Interviewer: The target is molybdenum cofactor guanylyltransferase from Alphaproteobacteria: MIEPMKSSISDNVIGVILAGGQSRRFGGGDKFIRELKGEPLVDRVIERVRPQTSQMIISSNAETPHLTKFRLPIVADVIEGQAGPLAGILSGMEWTRENASDCDWIVSFPTDAPFVPLDLVAQMHEQAVADDAEIVCAASGGRTHPVCALWRVNLAGNLRQVMEEEEMRKIDLWTARHRLSVLEFSDQPYDPFFNINRPEDLEQAETILAGLSG

The starting nanobody, numbered sequentially along its chain, is: QVQLQESGGGLVQAGGSLRLSCATSTHLDNINIMAWFRQAPGKEREFVAVLILSSGDTDYANSVKNRFTISRDNAKNTVYLQMNSLKPEDTAVYYCAAIRYLRGSKITTDYNNWGQGTQVTVSS

Backbone model:
Amino acid sequence: MIEPMKSSISDNVIGVILAGGQSRRFGGGDKFIRELKGEPLVDRVIERVRPQTSQMIISSNAETPHLTKFRLPIVADVIEGQAGPLAGILSGMEWTRENASDCDWIVSFPTDAPFVPLDLVAQMHEQAVADDAEIVCAASGGRTHPVCALWRVNLAGNLRQVMEEEEMRKIDLWTARHRLSVLEFSDQPYDPFFNINRPEDLEQAETILAGLSG
Amino acid sequence: QVQLQESGGGLVQAGGSLRLSCATSTHLDNINIMAWFRQAPGKEREFVAVLILSSGDTDYANSVKNRFTISRDNAKNTVYLQMNSLKPEDTAVYYCAAIRYLRGSKITTDYNNWGQGTQVTVSS
């Protein structure tokens, strides 16, 4: 008996929100709870990404009300210590392998980029197929955004091995070892990967938000 | 499109050294990542070394750590792989590869910018 084919690309992808960091540029605390026009950054990211994936999970070592309100799985780092975004990516891959084994991909998102494209996952998956890529990294405005990427779940074994045995922590160094593709998105009329890392970034973010009438 | 030309391969005895060169058709400031891969007959292409040009960060496969060093010469638009303490297991065709991302370009760059390869043979 032939198993039913998946009807859309989103059915094959788990979304992973990388929510583990603290913002030193905002004077400490969890940067994802900082607000843009009265709504926390993480809320805006989840709203834009959730429709693009089969299911979402949150990578965080803490279960705070700001995260538990979404009623999504919260997955702690599987690598001890403060191991950066690769630890969250690994945790997302391993969770997917254990809990959603029919999904071949994860897509990762930071909490500080509330304007990510509404068709991001579809475009990344199309490029992964076209290029036979294991990783598709987003780019815009002349630079890459390594924490906003599509990843094959079957890389989990290698990632765990290099993080444990080689103490790998730098995302660009690890991705360079694999079939990596870079997908550029237009930065007009605004950069969809604009990060809100500093208080002054909020003013530009408000301008971007005001331009979105829908 | 970046053109990449490897050179410096050859036959060397075990324990010897060799330096591979990868000349690029563009200034290295226009390239994001340079890497070396190798492929032995009947095996898949495997990672050897990487250089992130903007930060200077480097990394190596475990099998070559402390024996191989990746470096660059901006004046010559060239990246090098210094290979010391060579072993018969290092015998392969060595390829350099690049990721290049241009501001404002529609070009999506991956490791599809490869040189033609240079043979390294290590005799026992």

All structures and binding effects here are computed predictions rather than measurements.

True or false: T to I at position 108, in CDR3, weakens binding.

Designer: False; predicted binding barely shifts, so the starting design remains the incumbent. The threonine only grazes target Q127, and isoleucine finds no lasting partner, so there seems little to lose.

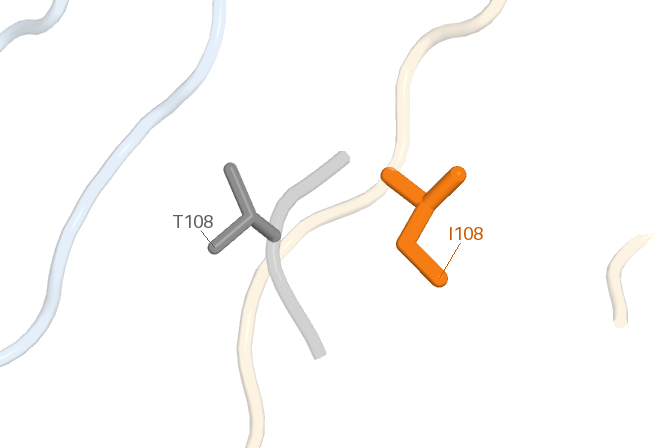
T to I at position 108, with the old binder laid onto the new pose, the old side chain gray and the new orange; target residues, otherwise blue, are too distant to draw. Only one of the repeated predictions is pictured each time, with dashes for its possible hydrogen bonds; only those that persist from model to model count as bonds in the text.

Interviewer: Would R to M at position 103, in CDR3, make the binder better?

Designer: Probably not; it looks worse and is dropped. The arginine lightly brushes target G141. The methionine candidate cannot be placed reliably on the target, so contacts cannot explain the decline.

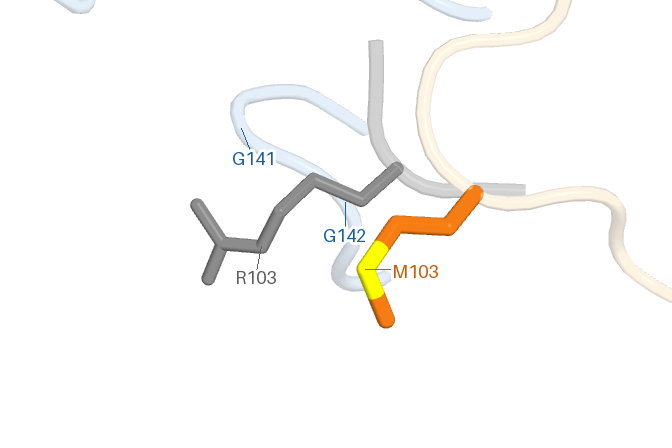
R to M at position 103, with target G141 and G142.

Interviewer: What would you anticipate from R to T at position 103?

Designer: Essentially no predicted change, so the incumbent stays. Threonine gives up the faint contact with target G141 and forms no stable substitute, suggesting that this design can do without a positive charge here.

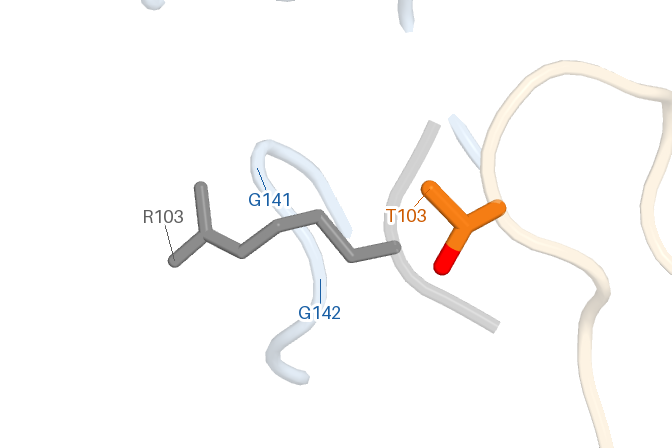
R to T at position 103, with target G141 and G142.

Interviewer: Relative to the incumbent, is G to S at position 104, in CDR3, tighter or looser?

Designer: Looser, by prediction, so glycine stays. It just reaches target E184, while the serine candidate has no dependable pose. The loop may need glycine's backbone freedom, but the contacts cannot establish that.

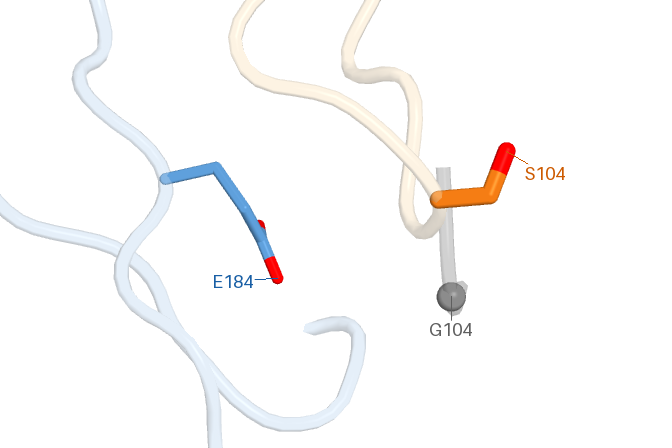
G to S at position 104, with target E184.

Interviewer: Can you tell me whether T to L at position 109, in CDR3, damages the interface?

Designer: Predicted binding holds, and the incumbent stays. Glancing contacts with target S181 and V182 give way to equally light ones with A176, H178 and L180. Binder D110 also ceases to sit near the like-charged target D131, without evident benefit.

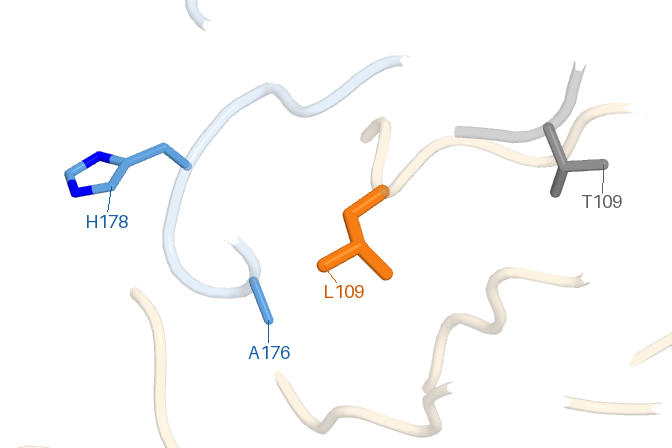
T to L at position 109, with the old binder laid onto the new pose beside target A176 and H178.

Interviewer: True or false: I to L at position 52, in CDR2, weakens binding.

Designer: False; predicted binding is far stronger, and this candidate becomes the incumbent. Isoleucine rests against target L173, while leucine meets both L173 and D172. The two side chains are the same size, so branching farther from the backbone probably fits this helical surface better.

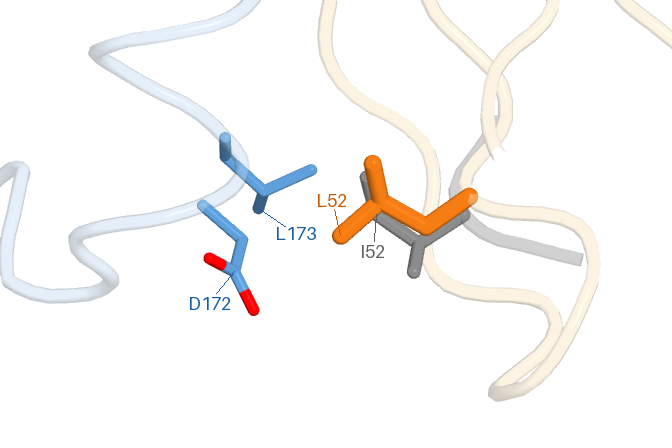
I to L at position 52, with target D172 and L173.

Interviewer: Would T to Y at position 109 make the binder better?

Designer: Probably not; it looks worse, so threonine stays. Threonine skims target D131, L180, S181 and V182, and tyrosine skims only the last three. The ring apparently adds bulk without finding a surface to settle against.

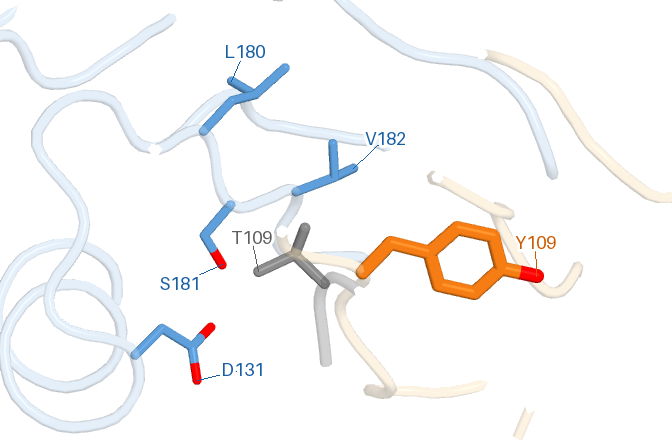
T to Y at position 109, with target D131, L180, S181 and V182.

Interviewer: What outcome would you expect from N to D at position 112, in CDR3?

Designer: A large predicted decline, so it is dropped. Asparagine hydrogen-bonds to the backbone of target D131, whereas aspartate holds no contact. Swapping a hydrogen-bond donor for a negative charge beside an acidic residue is a plausible cause. Binder Y60 also loses its backbone hydrogen bond to target R177.

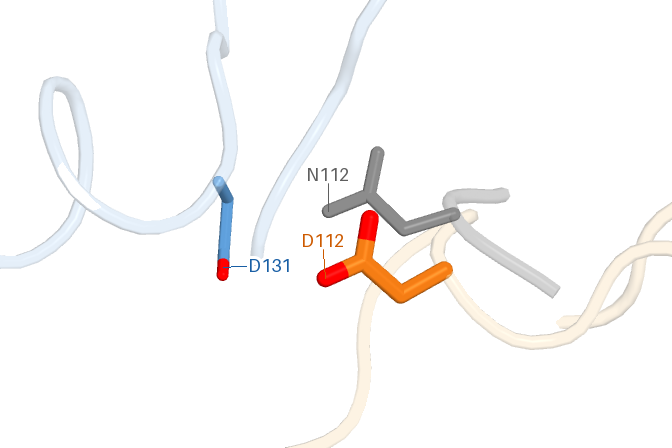
N to D at position 112, with target D131.

Interviewer: Against the incumbent, does R to Y at position 103 bind more tightly or more loosely?

Designer: More loosely, as modelled, and arginine stays. In this incumbent it forms a salt bridge with target D187. Tyrosine hydrogen-bonds to that aspartate and lies against target G141, which apparently does not repay the lost charge pairing.

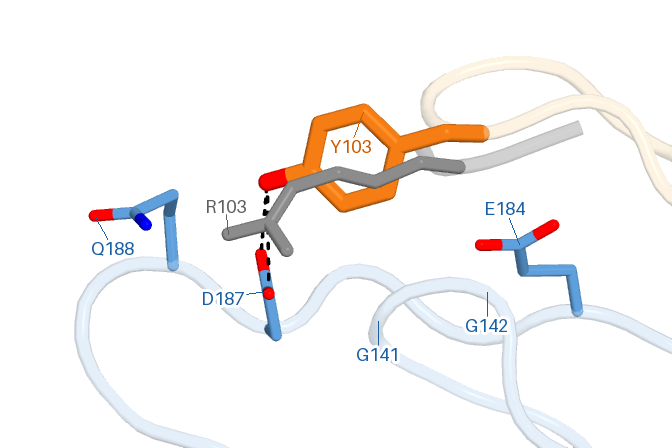
R to Y at position 103, with target G141, G142, E184, D187 and Q188.

Interviewer: Does I to K at position 107, in CDR3, damage the interface?

Designer: Yes, binding is predicted to suffer, so isoleucine stays. It only brushes target Q127 and V182, while lysine gains a backbone-to-backbone hydrogen bond with target E184. However, binder G104 loses its backbone bond to that glutamate, and binder Y101 comes off target V182. Those losses may outweigh the gain.

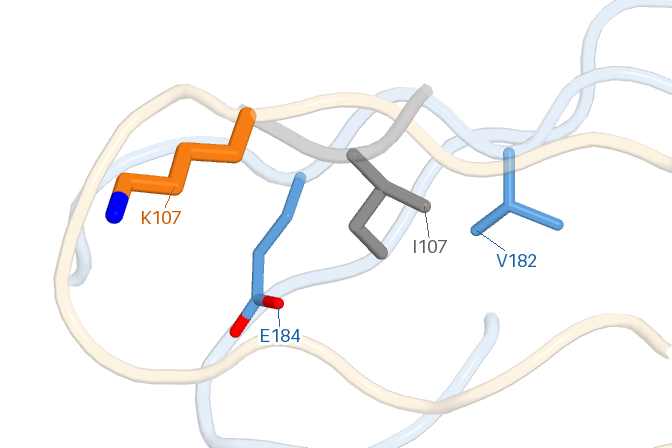
I to K at position 107, with target V182 and E184.

Interviewer: True or false: D to S at position 110, in CDR3, weakens binding.

Designer: False; predicted binding strengthens, making this the incumbent. Aspartate has no consistent partner, whereas serine nestles against target D131 and S181. A small, neutral side chain probably sits more easily by that acidic residue. The gain comes despite binder Y60 losing its backbone bond to target R177.

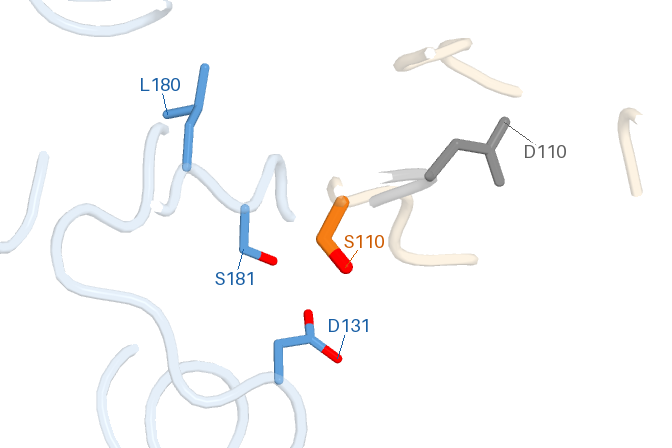
D to S at position 110, with target D131, L180 and S181.

Interviewer: With that serine in place, would T to Y at position 109 make the binder better?

Designer: Probably not; it again looks worse and is dropped. Marginal contacts with target S181 and V182 become marginal ones with L180 and S181. That explains little, though two declines suggest the ring is awkward here.

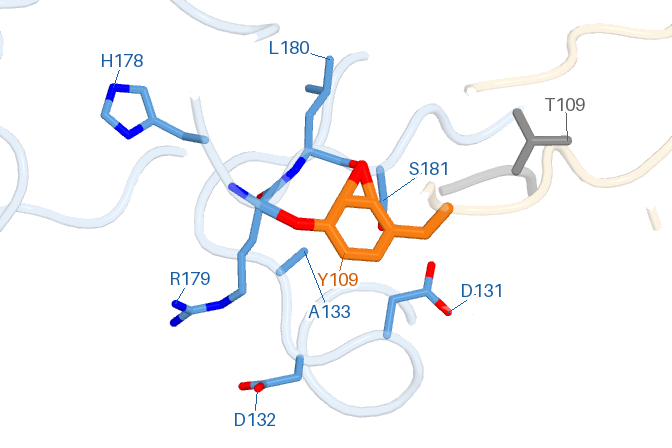
T to Y at position 109, with target residues including D131, H178, L180 and S181.

Interviewer: What would you anticipate from T to S at position 108?

Designer: A predicted improvement, and a new incumbent. Threonine only skirts target Q127, D131, V182 and L183. Serine hydrogen-bonds to Q127 and D131 and fits against Q127 and L183. Losing the methyl may let the hydroxyl approach its partners, and the earlier isoleucine has no hydroxyl to offer. Elsewhere, binder D57 meets target L173, binder K106 meets target Q123, and binder I107 gains a backbone bond with target E184.

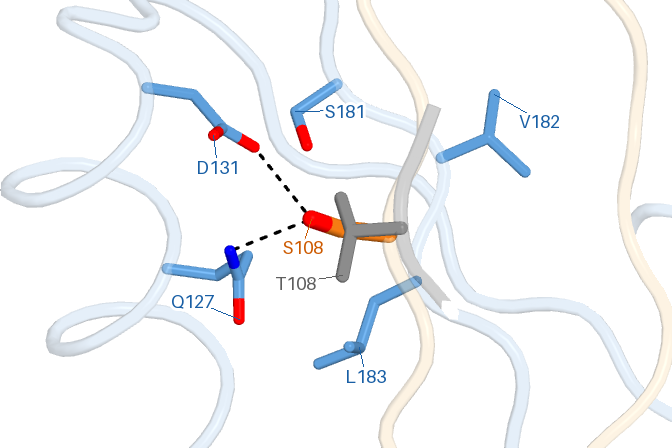
T to S at position 108, with target Q127, D131, S181, V182 and L183.

Interviewer: Relative to the incumbent, is I to W at position 33, in CDR1, tighter or looser?

Designer: Far looser, by prediction, so isoleucine stays. Tryptophan keeps the contact with target A176 and adds L180. Binder F37, V50 and Y101 gain contacts with target R177, A176 and G142, respectively. But binder Y101 leaves target T144 and V182, and binder D57 leaves target L173. The large ring may be forcing its surroundings into a poorer fit.

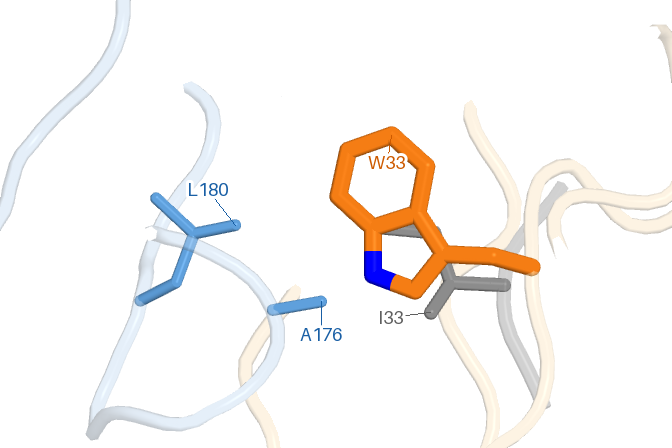
I to W at position 33, with target A176 and L180.

Interviewer: Can you say whether D to H at position 59, in CDR2, harms the interface?

Designer: It likely does; predicted binding falls, and aspartate stays. It lies against target L173 and forms a salt bridge with target R177, despite the like-charged E166 nearby. Histidine touches all three plus target M168, hydrogen-bonding to E166 and R177. The salt bridge may be worth more, although CDR3 contacts also shift, with binder K106 losing its hold on target Q123 and E184.

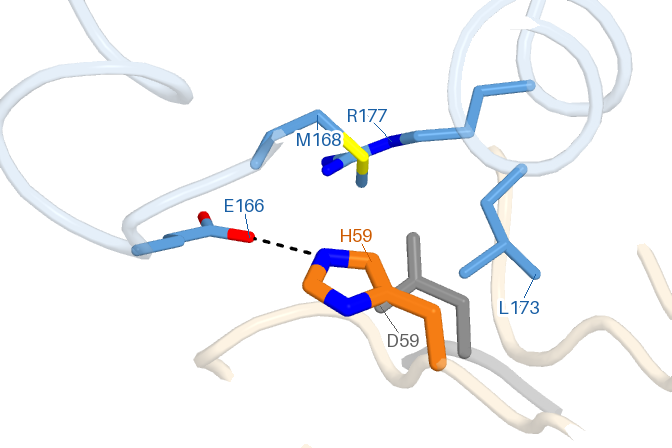
D to H at position 59, with target E166, M168, L173 and R177.

Interviewer: True or false: S to I at position 110 weakens binding.

Designer: True; predicted binding is far weaker, so serine stays. Its fit against target D131 and S181 gives way to a slight touch on L180. Binder K106 and I107 lose their backbone bonds with target E184, and K106 leaves target Q123. The branched side chain probably pries the loop from the target's strand.

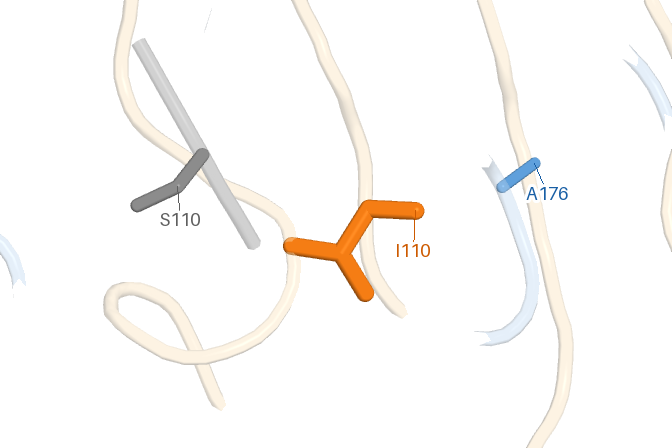
S to I at position 110, with the old binder laid onto the new pose beside target A176.

Interviewer: Would S to D at position 105, in CDR3, make the binder better?

Designer: Probably, yes, and it becomes the incumbent. Aspartate keeps serine's contact with target S186 and adds a hydrogen bond to its backbone. Binder K106 gains a salt bridge with target D119 and contact with target F185, while binder R103 meets target G142. The carboxylate, a good hydrogen-bond acceptor, may steady this stretch of loop.

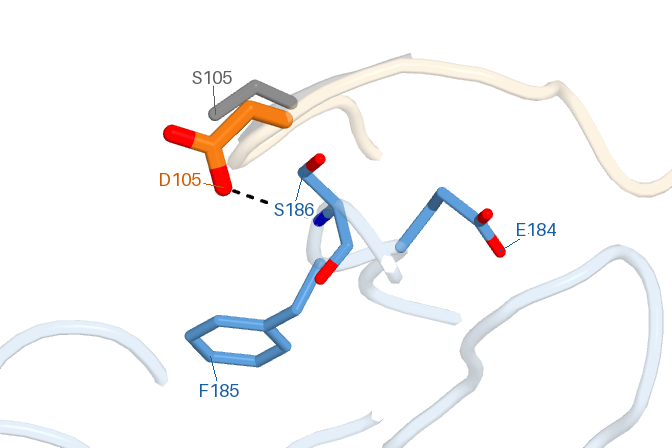
S to D at position 105, with target E184, F185 and S186.

Interviewer: What outcome would you expect from S to G at position 110?

Designer: Essentially no predicted change, so serine stays. Its packing against target D131 and S181 dwindles to faint contacts with L180 and S181, and binder S108 leaves target L183. Binder R103 trades contacts with target G141 and G142 for salt bridges with E184 and D187, perhaps compensating. Being small and uncharged seems to matter more here than having a hydroxyl.

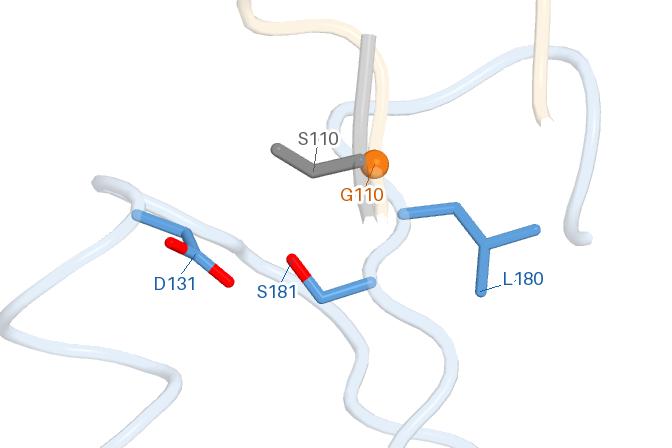
S to G at position 110, with target D131, L180 and S181.

Interviewer: Which design comes out best overall?

Designer: The one carrying I to L at position 52, S to D at position 105, T to S at position 108 and D to S at position 110. It is predicted to bind far better than the start, with a confidently modelled interface. Its sequence is: QVQLQESGGGLVQAGGSLRLSCATSTHLDNINIMAWFRQAPGKEREFVAVLLLSSGDTDYANSVKNRFTISRDNAKNTVYLQMNSLKPEDTAVYYCAAIRYLRGDKISTSYNNWGQGTQVTVSS

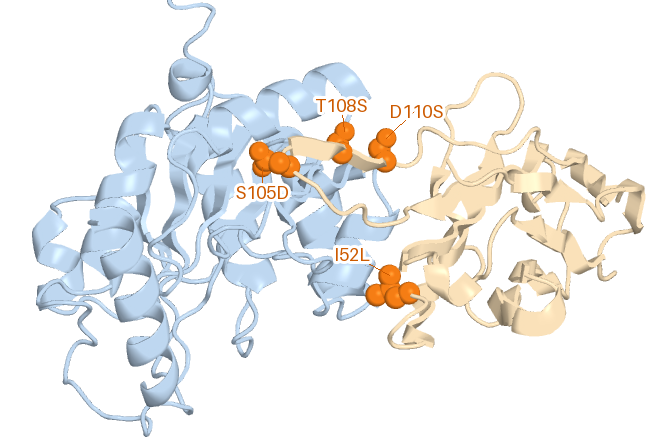
The final complex, with the target pale blue, the binder pale orange and the side chains that differ from the start as orange spheres.

Interviewer: What does this target want from a binder?

Designer: The predictions favor two gripping surfaces. Around the target helix bearing D172, L173, A176 and R177, they favor moderately sized hydrophobic side chains at binder I33 and L52, with framework F37 and F47 against the arginine. Salt bridges surround that patch, joining binder D57, D59 and K65 to target K170, R177 and E166, respectively.

Along target L180 to S186, they favor a CDR3 lying close enough for backbone hydrogen bonds, with binder I99 and Y101 supplying packing. In the binder, that means glycine at 104, an acceptor such as aspartate at 105, a small hydroxyl at 108, a small neutral residue at 110 and asparagine at 112.

They disfavor large rings at binder positions 33 and 109, branched bulk at 110, and negative charge at 110 or 112, near target D131. Histidine at 59, methionine or tyrosine at 103 and lysine at 107 also fare worse. Judge each replacement across the whole interface, since a new local contact can come with costlier losses elsewhere.